The site on this PRC-barrel domain-containing protein from Candidatus Magasanikbacteria poses a mixed chemical problem. A binder has to satisfy exposed backbone groups, cover hydrophobic side chains lying beside charged ones, and accommodate a long, largely nonpolar loop.

Target sequence: MPRVNFSQLKKLPVYTQSGVYLGKVVDAILSAEDNLILQYKVRSRFIGGRIFLINSSQVVEIKADRLVVEDALSAEVVAPIAISTKQVAES

Starting minibinder, 75 residues: HLFNDNKVLKVLLFRIVDEPDKYILASNVVLFDKKTGKVVIQKGFEYAIPSPNPTEEDREKATKEGVEKFKAAVQ

The two are predicted to dock like this:
């Protein structure tokens, strides 16, 4: 059931668990030795079309229509904003 | 004003990798409406770091600067 073609994986929109759109998958970095995906390259229109990395460990789910990743932070807007960052995509 | 009890800011940090000699954290700053479950405004900002692996201090500074720039941009 949960199978994804490589062509489908490329171009998948990336969302956080809370529904924040981050960009689209443009590439994946695999371990040739272990035959597994290490990282996803994601292009974001919000940062001038720049490419950033999401580690596979941060991926919650690969759906037919999207890649879902962990939320990193939420903050209250009414008071001084409390920012908590849980995740940073690194290579 | 945009900020009220039903709004929350979210900040997501990522390494930008399409410039191999530069070390940059991207802050993806999002104003989220808790009532509707929708993104109201989303903006991205860059923060230069001194080495390829960000420290907790780097992350904290990038987050704070991203929030400040976001607030200035949306007034």
């Amino acid at each position: 059931m949960p199978r994804v073609n490589f062509s489908q994986l490329k171009k998948l929109p990336v969302y956080t668990q809370s529904g924040v759109y981050l960009g689209k998958v443009v590439d994946a970095i695999l371990s040739a030795e272990d035959n597994l995906i290490l990282q996803y390259k994601v292009r974001s229109r919000f940062i001038g079309g720049r490419i950033f990395l999401i580690n596979s460990s941060q991926v919650v789910e690969i759906k037919a229509d999207r890649l879902v990743v962990e939320d990193a932070l939420s903050a209250e807007v009414v008071a001084p904003i409390a920012i908590s960052t849980k995740q940073v995509a690194e290579s | 004003h945009l900020f009220n009890d039903n709004k929350v800011l979210k900040v997501l940090l990522f390494r930008i990798v399409d410039e191999p000699d530069k070390y940059i954290l991207a802050s993806n700053v999002v104003l989220f409406d808790k009532k509707t479950g929708k993104v109201v405004i989303q903006k991205g900002f860059e923060y230069a770091i001194p080495s390829p692996n960000p420290t907790e201090e780097d992350r904290e500074k990038a987050t704070k600067e991203g929030v400040e720039k976001f607030k200035a941009a949306v007034q």

All structures and binding changes here are computational predictions, not experimental observations. Each step modifies the incumbent, the best design so far, and its substitutions are dropped unless the variant takes over.

## Step 1: V8S+P54M

Binder Val8, in the first strand, grazes target Glu76 and Val77, while loop residue Pro54 grazes target Val88. Predicted binding is far weaker. The variant has no reliable placement, so the contacts offer no explanation.

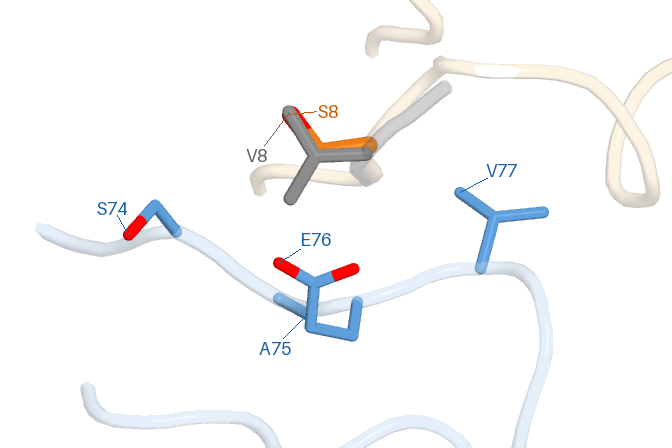
V8S overlaid on the earlier pose near target Glu76 and Val77, with the old side chain gray, the new one orange and target residues blue. In every panel, a dashed line is a polar contact in that particular model; the text follows the consensus of the predictions, so the two can differ.

## Step 2: D18A+V67S

Binder loop residue Asp18 forms a salt bridge with target Arg50 and a hydrogen bond to the target's Ile51 backbone; helical Val67 rests against target Ile83. By the model, the variant is far less likely to bind. Its position is uncertain, and losing either the carboxylate or the hydrophobic contact could be responsible.

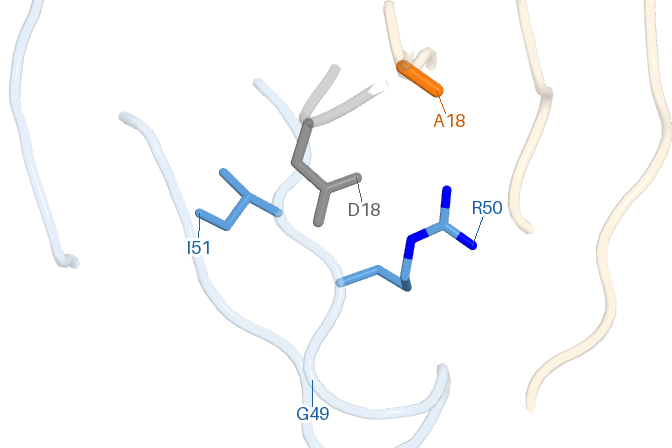
D18A overlaid on the earlier pose near target Arg50 and Ile51.

## Step 3: V11I+L25Y

In the binder's strands, Val11 contacts target Ile83 and Leu25 skims target Val88. The variant is inferior by the score. Added bulk may fit poorly, but no dependable pose confirms this.

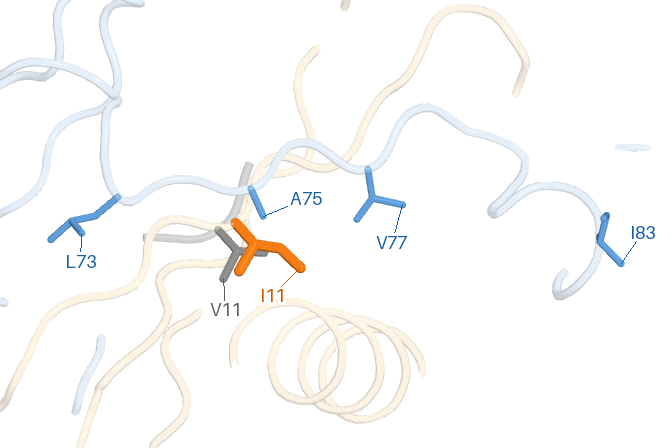
V11I near target Ala75, Val77 and Ile83.

## Step 4: L12N+A26K

Binder strand residues Leu12 and Ala26 lie against target Ala72 and Ile47, respectively. Predicted binding weakens. The model finds no settled arrangement, perhaps because polar groups replace two nonpolar contacts.

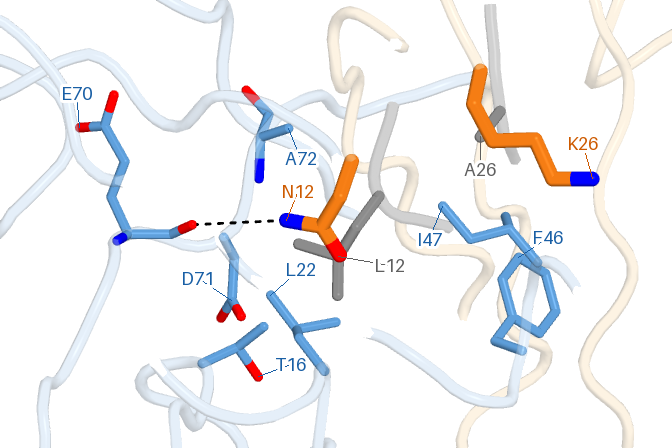
L12N+A26K near target Ile47, Asp71 and Ala72.

## Step 5: K7Y+R15P

In the binder's first strand, Lys7 has no persistent partner, and Arg15 pairs its backbone with target Leu53. Predicted binding is far stronger, and the variant becomes the incumbent.

Binder Pro15 keeps the backbone bond, Tyr7 finds no steady contact, and Phe14, Ala26 and Asn28 now reach target Phe46. Proline can still accept a hydrogen bond through its carbonyl and may stiffen the strand usefully, but neither substitution is tested alone.

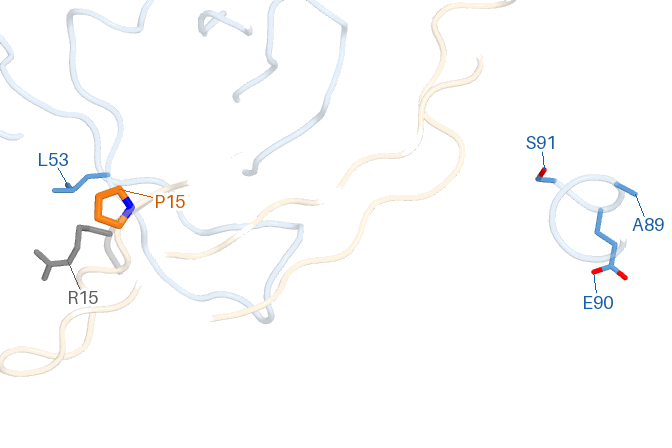
R15P near target Leu53 and Glu90.

## Step 6: F32Y+E46R

Binder Phe32, in the second strand, covers target Ser18 and Val20. Glu46, in the third, contacts target Ile47 and pairs with target Arg50. The result is far inferior by the score. No trustworthy pose emerges, though repulsion between the new arginine and target Arg50 is plausible.

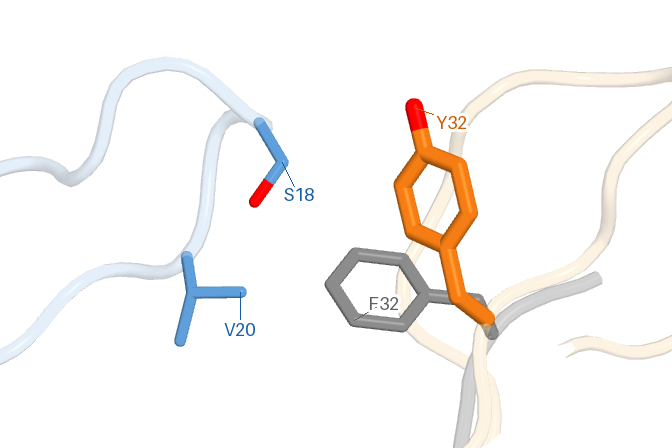
F32Y near target Ser18 and Val20.

## Step 7: L12Y+N28L

Binder Leu12 now only brushes target Thr16, Leu22 and Asp71, while second-strand Asn28 contacts target Phe46. The model rates this variant more likely to bind, making it the incumbent.

Binder Tyr12 lies against target Thr16, Val20 and Asp71, hydrogen-bonding to the last, and binder Leu28 meets target Phe52. Both look well matched, a hydroxyl to a carboxylate and a hydrocarbon to a ring, so either may contribute.

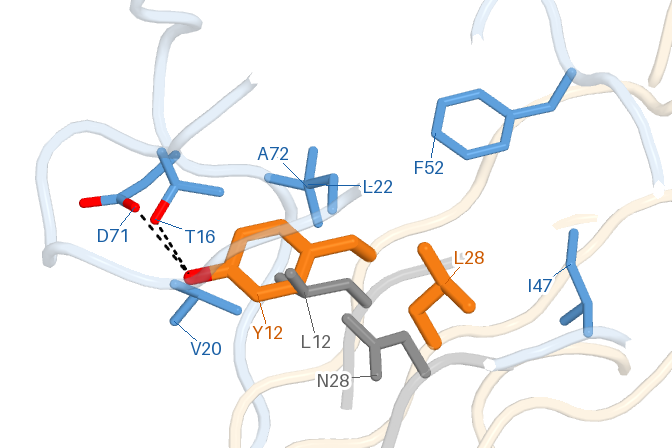
L12Y+N28L near target Thr16, Val20, Phe52 and Asp71.

## Step 8: I16A+A26L

Binder loop residue Ile16 leans on target Arg50, and binder Ala26 just reaches target Ile47. Predicted binding is much weaker. Binder Ala16 keeps its partner and Leu26 contacts target Ile47, Arg50 and Phe52, but the binder shifts and loses backbone bonds to target Leu53 and Phe46. The added packing apparently cannot compensate.

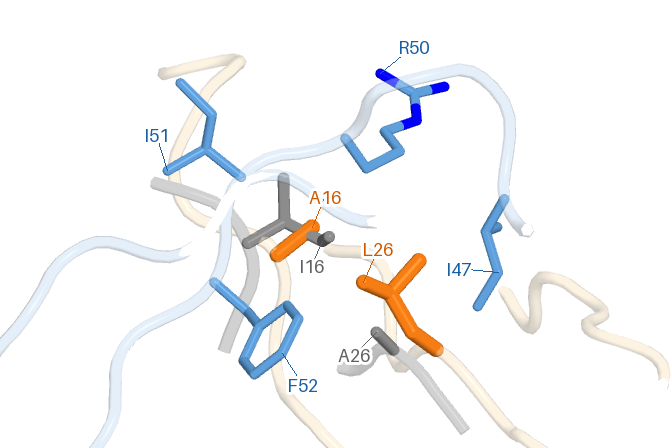
I16A+A26L near target Ile47, Arg50 and Phe52.

## Step 9: S27V+K71I

Neither Ser27, in the binder's second strand, nor Lys71, in its helix, consistently touches the target. The score is about the same, and the incumbent stays. The new side chains also lack steady partners, and contacts gained and lost elsewhere seem to balance.

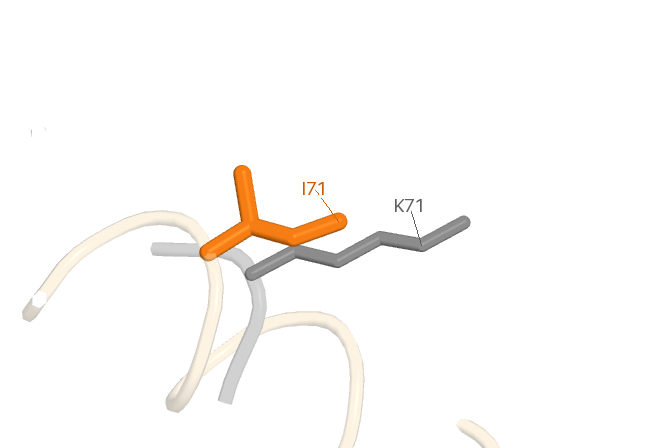
K71I, with no target residue close enough to draw.

## Step 10: I16A+K71I

Binder Ile16 contacts target Arg50, while binder Lys71 has no regular partner. This combination is far less likely to bind, by the model. Binder Ala16 moves to target Phe52, Ile71 grazes target Ile83, and Tyr12 loses its bond to target Asp71. Suspicion falls on I16A, since it recurs from step 8 and K71I is tolerated in step 9.

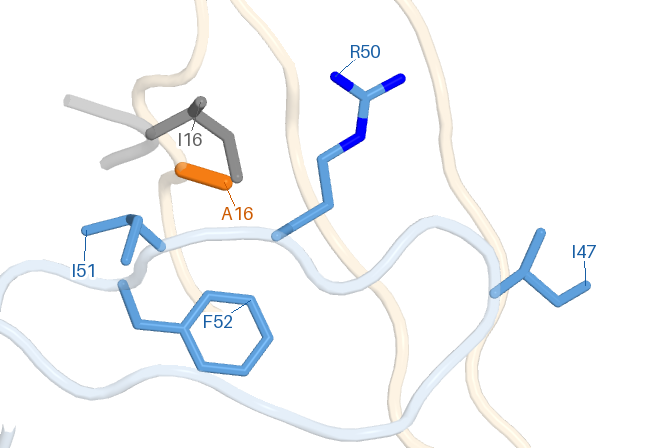
I16A near target Arg50 and Phe52.

## Step 11: L28I+F32W

Along the binder's second strand, Leu28 contacts target Phe52, and Phe32 now only skims target Ser18 and Val20. Superior by the score, the variant takes over as incumbent.

Binder Ile28 spans target Leu22 and Phe52, and Trp32 settles against target Ser18. Binder Leu9 gains a backbone bond to target Val77, and His1 reaches target Ala82. The new shapes may fill the surface better, though their contributions cannot be separated.

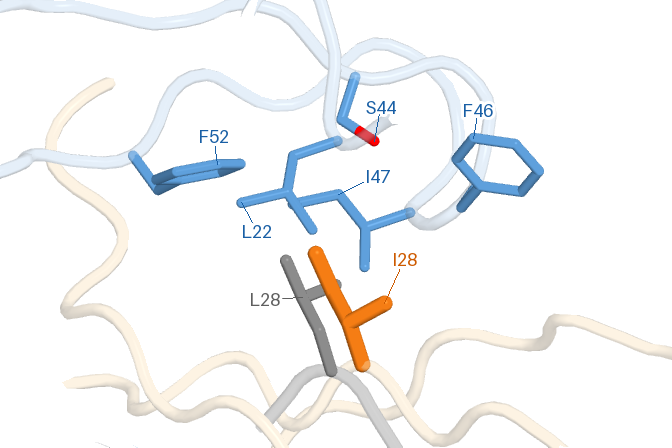
L28I near target Leu22 and Phe52.

## Step 12: D18N+F45L

Binder Asp18 holds target Arg50 and Ile51, while third-strand Phe45 brushes target Ile47. Weaker binding is predicted. Binder Asn18 retains only a glancing contact with target Ile51, and Leu45 has no steady one. Asparagine is similar in size to aspartate but neutral, suggesting that the charge matters.

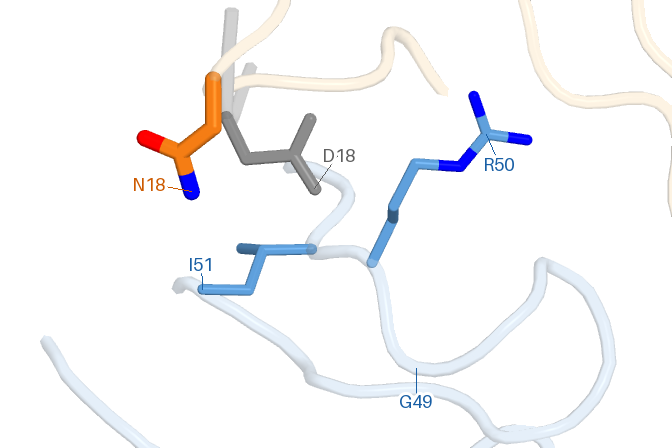
D18N near target Arg50 and Ile51.

## Step 13: I16P+W32F

Binder Ile16 rests on target Ile47 and Arg50, and binder Trp32 on target Ser18. By the score, the variant is far inferior. Binder Phe32 contacts target Ser18 and Val20, but Pro16 disengages and the neighbouring backbone bond to target Leu53 disappears. Consecutive prolines may distort this segment.

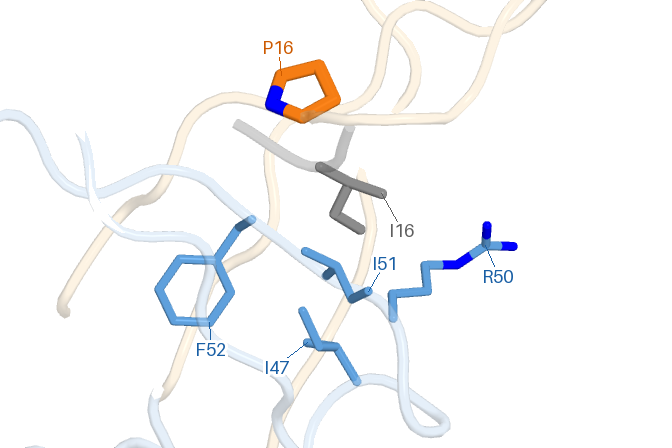
I16P near target Ile47 and Arg50.

## Step 14: L9K+D18Q

Binder Leu9, in the first strand, pairs its backbone with target Val77; binder Asp18 engages target Arg50 and Ile51. The model makes binding far less likely. Binder Lys9 merely skims target Ala75 through Val77, and Gln18 has no lasting contact. Losing two separate attachment points probably explains the drop.

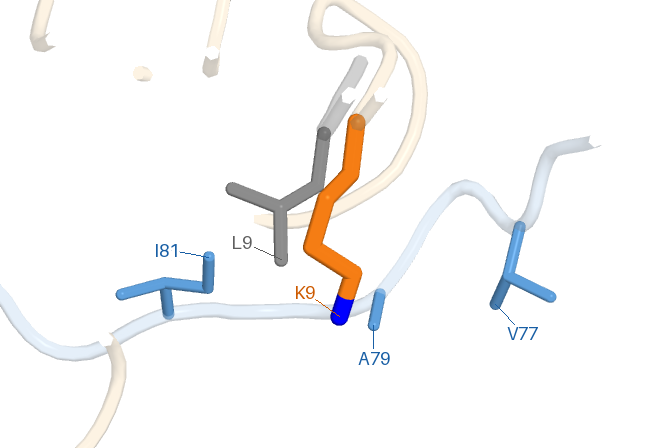
L9K near target Val77, Ala79 and Ile81.

## Step 15: V8E+V17I

Binder Val8 contacts target Glu76, and loop residue Val17 lies along target Ile51, Phe52 and Leu53. Predicted binding is weaker. Binder Glu8 disengages, possibly repelled by target Glu76. Binder Ile17 preserves the backbone bond to target Ile51 but trades target Phe52 for Lys41, perhaps a poorer hydrophobic partner.

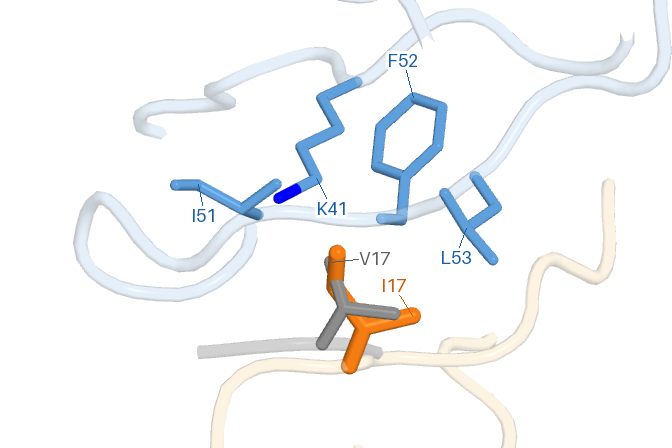
V17I near target Lys41, Ile51, Phe52 and Leu53.

## Step 16: L9Q+L31I

Binder Leu9 bonds to the backbone of target Val77, and second-strand Leu31 covers target Ile81 and Ile83. The pair proves far inferior by the score. Binder Gln9 touches target Val77 and Pro80 without that bond, Ile31 keeps only target Ile83, and the binder's N-terminus loses contacts. Either leucine may help seat this nonpolar target loop.

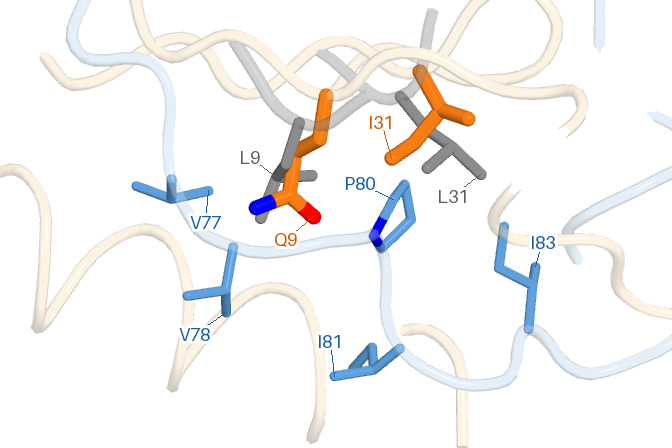
L9Q+L31I near target Val77, Pro80, Ile81 and Ile83.

## Step 17: E19W+Q75L

Binder loop residue Glu19 forms a salt bridge with target Arg50, and terminal Gln75 grazes target Ala82 and Ser84. Binding is less likely, by the model. Binder Leu75 gains packing against target Ala82 and Ile83, but Trp19 finds no stable partner. The lost salt bridge and lost N-terminal contacts may outweigh the gain.

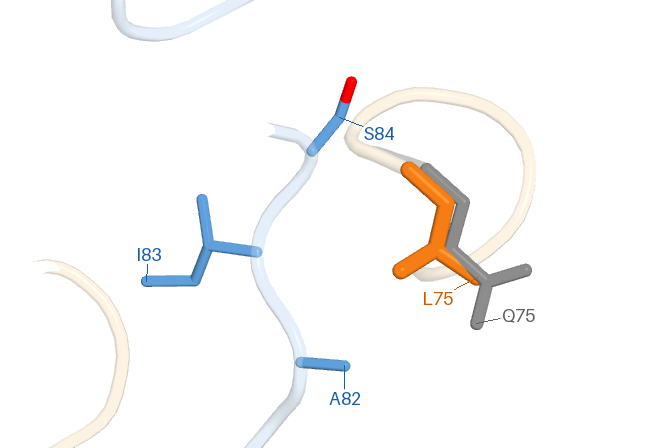
Q75L near target Ala82, Ile83 and Ser84.

## Step 18: K10R+Y12H

In the binder's first strand, Lys10 pairs with target Glu76, and Tyr12 contacts target Thr16, Val20 and Asp71. Predicted binding is far weaker. Binder Arg10 preserves the salt bridge and both new residues touch target Leu73, but His12 loses the tyrosine's contacts. Histidine may be too short to reach target Asp71.

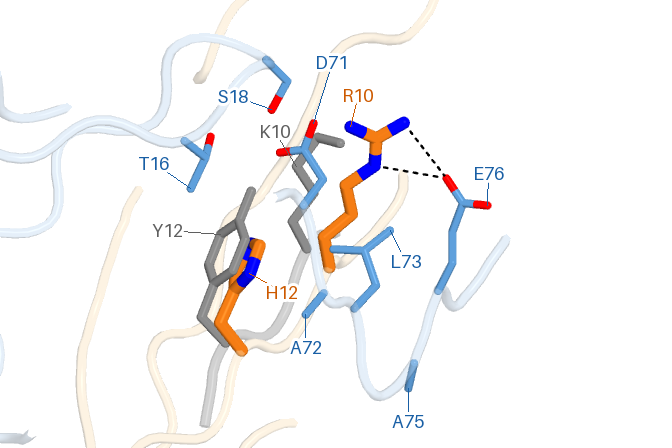
K10R+Y12H near target Thr16, Asp71, Leu73 and Glu76.

## The resulting design

The best design is the incumbent from step 11, carrying K7Y+L12Y+R15P+N28I+F32W. Its predicted binding is far stronger than the starting design's, and its interface is modelled with confidence.

Final sequence: HLFNDNYVLKVYLFPIVDEPDKYILASIVVLWDKKTGKVVIQKGFEYAIPSPNPTEEDREKATKEGVEKFKAAVQ

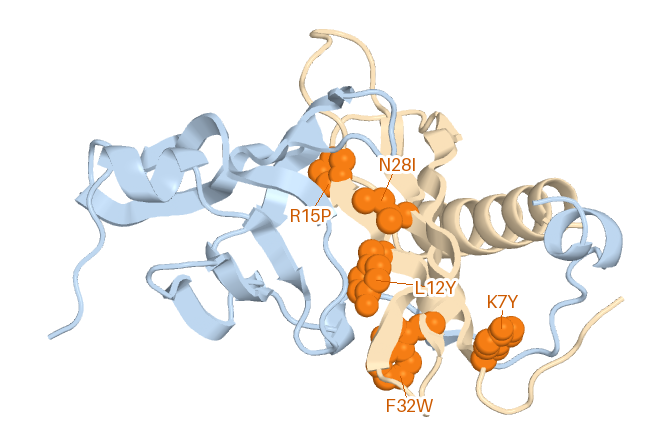
The final complex, with the target pale blue, the binder pale orange and side chains that differ from the start as orange spheres.

## What the target wants

The predictions favor backbone pairing, with binder Pro15, Val17 and Gly44 bonded to target Leu53, Ile51 and Phe46, and binder Leu2, Leu9 and Val11 bonded to the long target loop. They favor hydrophobic side chains at binder positions 14, 17 and 28 around target Phe52, isoleucine at 16, and leucine at 9 and 31. The preferred polar partners are binder Asp18, Glu19 and Glu46 for target Arg50, and binder Tyr12 for target Asp71.

Because substitutions come in pairs, these preferences remain inferences. On that footing, the predictions argue against removing the acids around target Arg50, shrinking binder Ile16 or Tyr12, making binder position 9 polar, and adding side-chain packing at the expense of backbone hydrogen bonds.